# Reshaping a nanobody against an SH2 domain-containing protein

The target is an SH2 domain-containing protein from Anguilliformes.

Target sequence: MFHSIYYGKISREETERLLEKYGMEGSFLARDSESVPGAFCLCVRRASFVHTYRIYWCAEGWSIKTSPEVKMQSFETLDKLIDCCRRGASDKMAALLHPLDRRALPQAGPNKELSYMEM

Starting nanobody, numbered sequentially along the chain: EVQLVESGGGLVQPGGSLRLSCAASGRTSGVTLLGWFRQAPGKGRELVASIVTSSGSTYYPDSVEGRFTISRDNAKRMVYLQMNSLRAEDTAVYYCAARASVSGTSYKNYWGQGTQVTVSS

Here is the predicted structure of the unmutated complex.
Amino acid sequence: MFHSIYYGKISREETERLLEKYGMEGSFLARDSESVPGAFCLCVRRASFVHTYRIYWCAEGWSIKTSPEVKMQSFETLDKLIDCCRRGASDKMAALLHPLDRRALPQAGPNKELSYMEM
Amino acid sequence: EVQLVESGGGLVQPGGSLRLSCAASGRTSGVTLLGWFRQAPGKGRELVASIVTSSGSTYYPDSVEGRFTISRDNAKRMVYLQMNSLRAEDTAVYYCAARASVSGTSYKNYWGQGTQVTVSS
């Protein structure tokens, strides 16, 4: 799931354009976080807005922050994180209804994040 | 695949400084993120610093921002954590960590053995 909705290093503005142009209520995608290097943003279209939730690197793998006051839940993989968010959406998170599959669009994200450490 | 070995831990007084080092070896080509975690007694491991290998961009949680600095030397395959203005609550085992892409967006974490930092008067 995650790899099909991951658009890499795209801006907040490009995210909004993609979800508006190709998405519908509950359409979602993931991108690199602009403000927290190494984190991802899960972006969901709801009620004419794009709601953004940050996914952080943690000891068990990945965690997601759905509101400022809520303790983050941890997941071993990004796929498990997405699956959990889709099944057990809380009142603190917009519903993830329609994955915006990158391969179904006219163009892919601008690049993949570099996968290699320079050593 | 990736081996990480920490050093530099020890006993230091409040307000003091320590520099941790981490030597990385093995198959490092897929490492996209390097960082330091810490684990205090009875608590989970928490991220205290990270650096993106491609850009050098860094991140720190509020609890250490302004006091801790992550850096690296790519030629020597070293990662460092400079810790200043240390407090008793910084007492923990500190772990060097690497996140590597294994296949596309499939990632693995690699850990060092840990090094103890104790802040006590």

All structures and outcomes here are computed rather than measured, and real binding may differ.

## L33Q

Does binding survive L33Q intact? Yes, and it is predicted to improve. In the binder's CDR1, glutamine lies against the target's G38 and W57, just as leucine does, so the contacts alone don't explain the gain. Perhaps a polar amide is more at home beside the target's loop backbone. This candidate becomes the current lead.

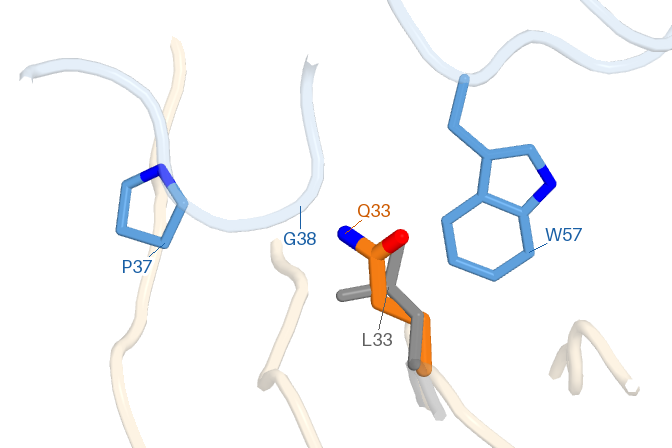
L33Q, with the old side chain in gray, the new one in orange, and target residues P37, G38 and W57 in blue. In every panel, a dashed line is a polar contact in that particular model; a bond that most other predictions lack is treated as absent in the text.

## S50T, V52L and G104I

What's the binding outcome of S50T, V52L and G104I? No meaningful shift is predicted, so the current lead stays. In CDR3, I104 reaches target H3 and Y116, where glycine has no steady partner. In CDR2, L52 still meets target P37, but T50 only grazes target W57, and the binder's framework L47 loses that tryptophan. Gains and losses may cancel.

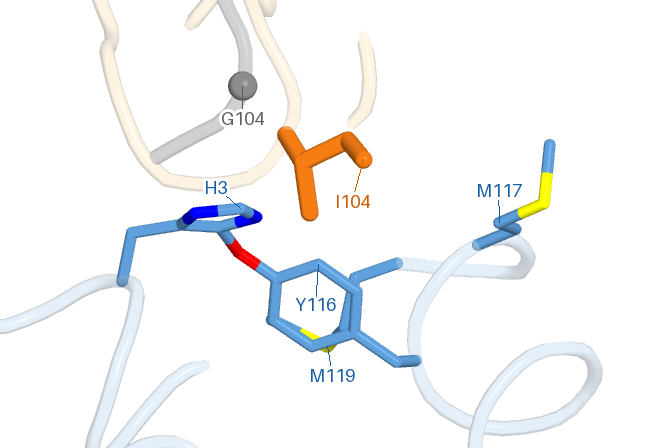
G104I with target H3, Y116, M117 and M119.

## S57L, Y59M and N109L

Should we expect S57L, Y59M and N109L to leave binding intact, or change it? Change it, much for the worse, in the prediction. In the current lead, CDR2's S57 and Y59 rest on target P37 and V36, while CDR3's N109 hydrogen-bonds to target W57. Leucine cannot make that bond, but this candidate has no reliable placement on the target, and no single replacement can be blamed.

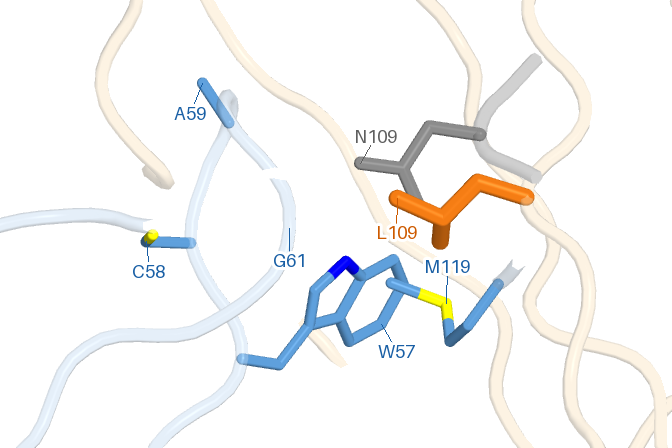
N109L with target W57, C58 and A59.

## G35A, A97R and Y107W

If the variant with G35A, A97R and Y107W were made, would it lose grip? Yes, its predicted grip would loosen sharply, leaving no trustworthy binding arrangement. In the current lead, G35 and A97 lie by target W57, and Y107 nestles against target F40, W62 and L78. All three replacements add bulk, so crowding is a plausible cause.

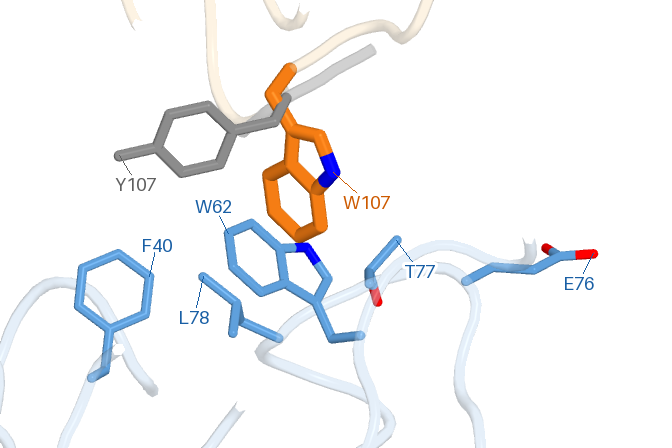
Y107W, laid onto the earlier design's pose, with target F40, W62 and L78.

## G104V

Does binding survive G104V intact? No, it is predicted to weaken. Valine gives this CDR3 position a contact with target H3 that glycine lacks, which doesn't explain the decline. An added contact need not make a better design.

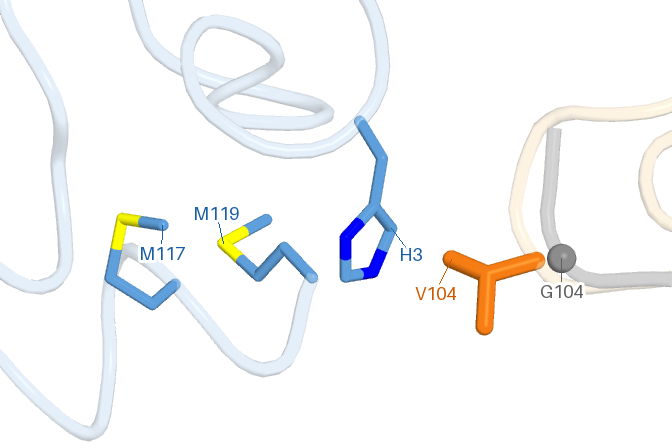
G104V with target H3, M117 and M119.

## S50G

What does S50G do to binding? The prediction is a reduction. The binder's S50 leans on target W57, and glycine gives that up. Binder Y107 also loses target F40, and a new hydrogen bond from binder Q33 to the backbone of target G38 apparently cannot compensate. Even a small side chain may help seat the tryptophan, and the current lead keeps its serine.

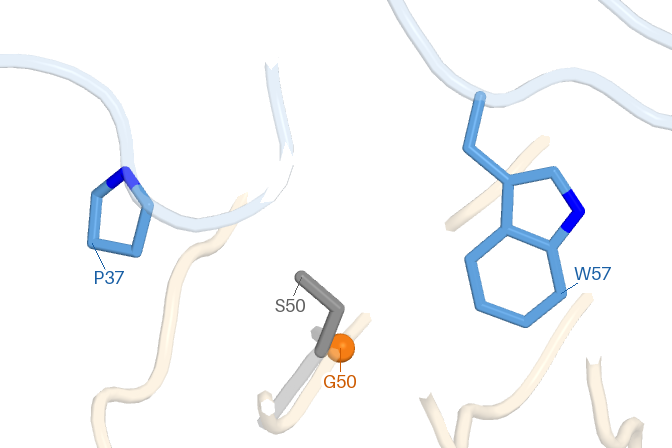
S50G with target P37 and W57.

## S57V, Y59L and A97H

Should we expect S57V, Y59L and A97H to preserve binding, or change it? Change it, with a large predicted loss and no dependable bound structure. The first two replacements alter the residues facing target P37 and V36. The third puts a ring where alanine sits against target W57, possibly crowding it, though the three effects cannot be separated.

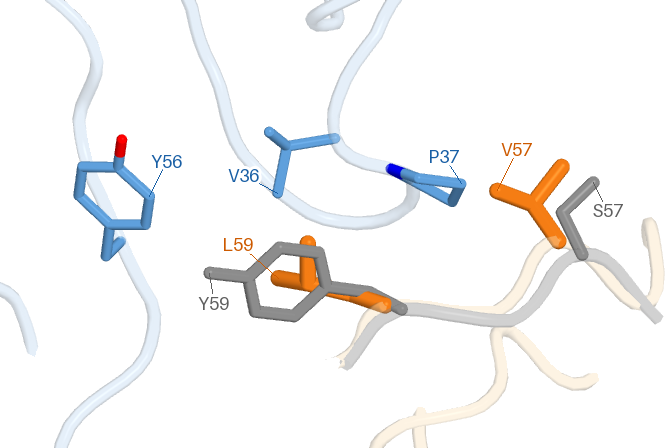
Y59L and S57V, laid onto the earlier design's pose, with target V36, P37 and Y56.

## R99L, G104V and T105G

Would a variant carrying R99L, G104V and T105G lose its grip? No, its modelled grip would tighten. In CDR3, L99 keeps arginine's contacts with target W57 and W62, and a compact hydrophobic side chain may suit those rings better. Arginine's hydrogen bond to the backbone of target G38 goes, but binder Q33 now supplies one.

The binder's V104 meets target H3, while G105 trades threonine's packing against target F2 and Y6 for a light touch on F2 and L78. Since G104V alone does worse, the benefit presumably comes from its companions or from the combination. All three enter the current lead.

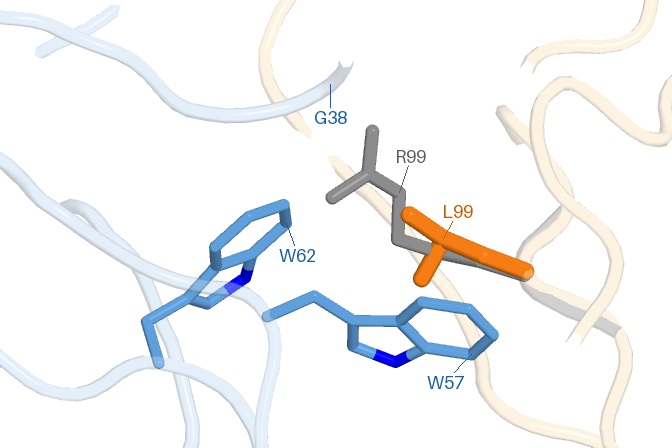
R99L with target G38, W57 and W62.

## L99W

Does binding come through L99W intact? No, it weakens in the prediction. The new tryptophan still meets target W57 and W62, but the nanobody shifts. Its N109 gains a hydrogen bond to the backbone of target C58, while its V104 leaves target H3 and its Y107 leaves target F40 and W62. The larger ring seems to fit only at the expense of other contacts, so leucine stays.

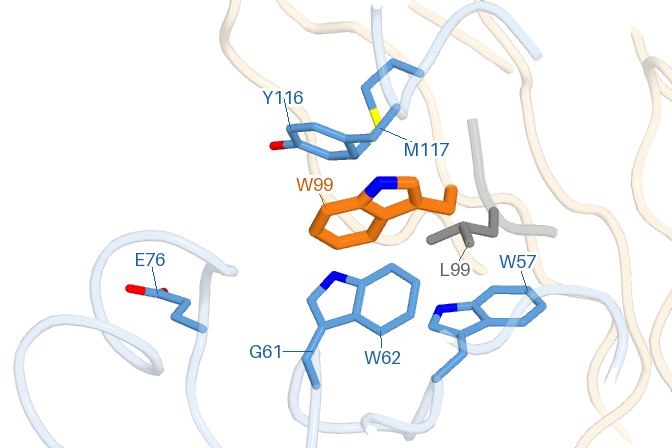
L99W with target W57, G61 and W62.

## Y59W

What's the binding outcome of Y59W? No real shift is expected. In CDR2, tryptophan keeps tyrosine's contact with target V36 and adds target P37. There appears to be room for a larger aromatic ring but little reward, and the current lead keeps tyrosine.

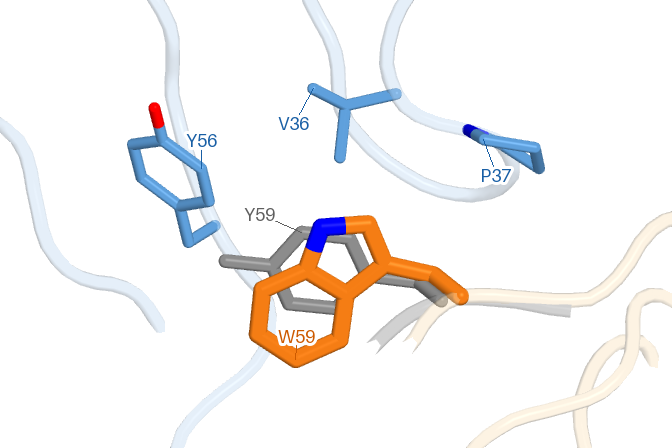
Y59W with target V36, P37 and Y56.

## T58L

Should we expect T58L to leave binding intact, or change it? Leave it intact, as modelled. Threonine and leucine alike only brush target P37, so this CDR2 position probably contributes little. The replacement is not kept.

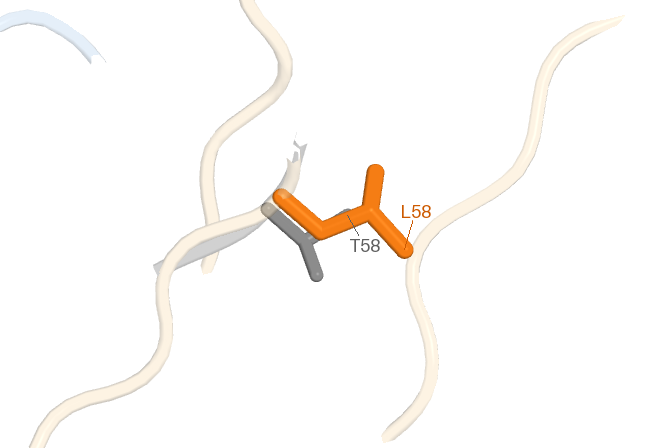
T58L, with no target residue close enough to be drawn.

## Q33L, S57G and V104G

If we made Q33L, S57G and V104G together, would the nanobody lose grip? Yes, its predicted grip would loosen. Its L33 still lies against target G38 and W57 but cannot form glutamine's hydrogen bond to the backbone. Its G57 only skims target P37, and its G104 lets go of target H3. The result agrees with the earlier preference for glutamine, without isolating it.

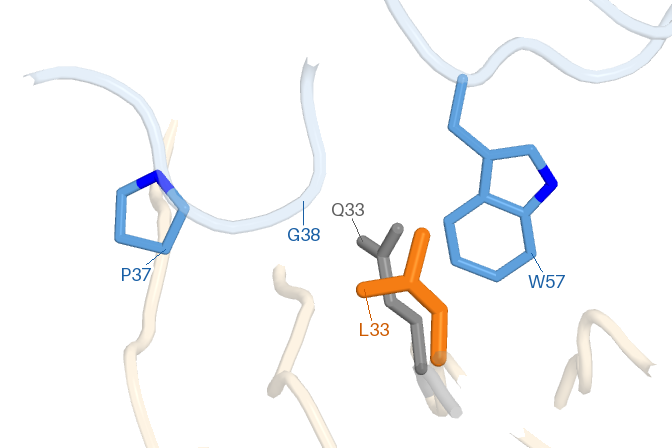
Q33L with target P37, G38 and W57.

## Q33L, V104G and G105S

Does binding survive Q33L, V104G and G105S intact? No, it is computed to weaken. The binder's S105 picks up the contact with target H3 that position 104 gives away, yet the hydrogen bond to target G38 is again missing. That adds to the suspicion on Q33L, although both candidates also share V104G. Neither displaces the current lead.

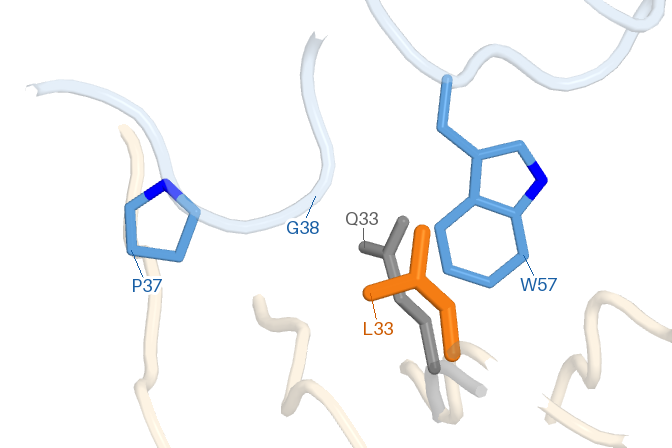
Q33L beside target P37, G38 and W57.

## S55N, S57G and S101R

What becomes of binding with S55N, S57G and S101R? An improvement is predicted. In CDR3, S101 has no steady partner, whereas arginine reaches E118 and M119 at the target's C-terminal end. Its length, and its positive charge near a glutamate, may both help.

In CDR2, position 55 still makes no lasting contact, G57 eases off target P37, and Y59 gains target Y56. Either loop could account for the benefit, and all three replacements join the current lead.

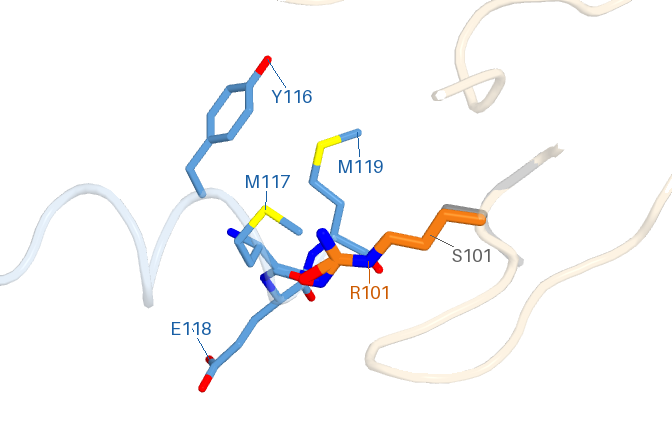
S101R with target Y116, M117, E118 and M119.

## L34M

Should we expect L34M to preserve binding, or alter it? Preserve it, according to the prediction. Either side chain at this CDR1 position makes only glancing contact with target W57, which may be why the swap matters so little. Leucine stays.

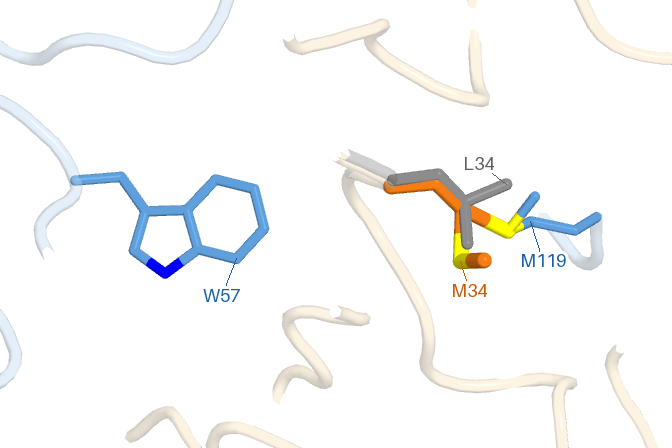
L34M with target W57 and M119.

## Y59I, L99S and N109V

Would a variant with Y59I, L99S and N109V lose its hold? Yes, its predicted hold would loosen drastically, with no convincing fit to the target. The binder gives up an aromatic ring against target V36 and Y56, a leucine against target W57 and W62, and a hydrogen bond to W57. Any of these losses could matter, and the candidate is set aside.

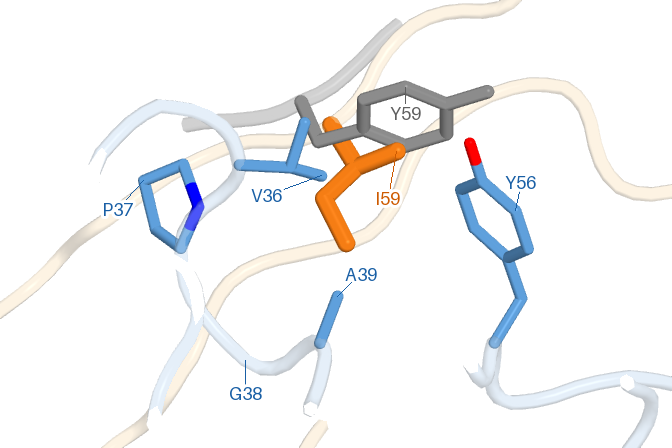
Y59I with target V36, P37 and Y56.

## The resulting design

The best design overall carries L33Q, S55N, S57G, R99L, S101R, G104V and T105G, and is predicted to bind far better than the starting nanobody, with a confidently modelled interface.

Final sequence: EVQLVESGGGLVQPGGSLRLSCAASGRTSGVTQLGWFRQAPGKGRELVASIVTSNGGTYYPDSVEGRFTISRDNAKRMVYLQMNSLRAEDTAVYYCAALARVSVGSYKNYWGQGTQVTVSS

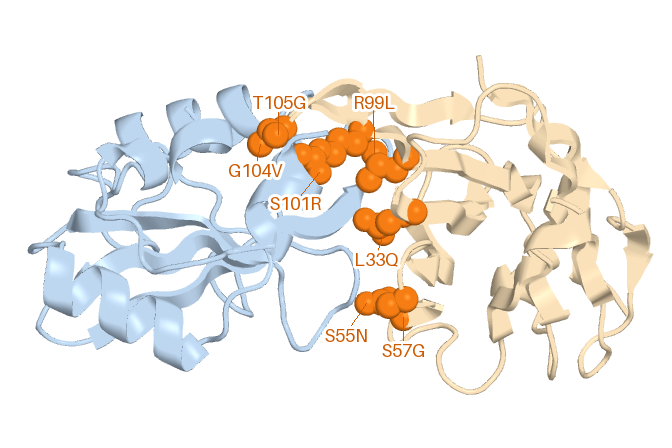
The whole final complex, with the target in pale blue, the binder in pale orange and the side chains that differ from the start as orange spheres.

So what does this target want from a binder? The predictions favor a close fit around target W57: small side chains at binder positions 50 and 97, a medium-sized hydrophobic leucine at 99, a hydrogen-bonding asparagine at 109, and a glutamine at 33 that can also bond to the backbone of target G38. The binder's framework residues F37, R45 and W111, never varied, cover target A59 nearby.

Around that center, the favored design sets aromatic Y107 against target F40, W62 and L78, and another aromatic ring at binder position 59 against target V36. Its long, positive R101 reaches target E118 and M119, though that replacement is never tested alone.

The predictions argue against leucine at binder position 33, glycine at 50, tryptophan at 99, and valine at 104 as a lone change. They also counsel caution with bulky residues at 97, nonaromatic ones at 59 and hydrophobic ones at 109, each seen only in combinations, but always with a large predicted loss of binding.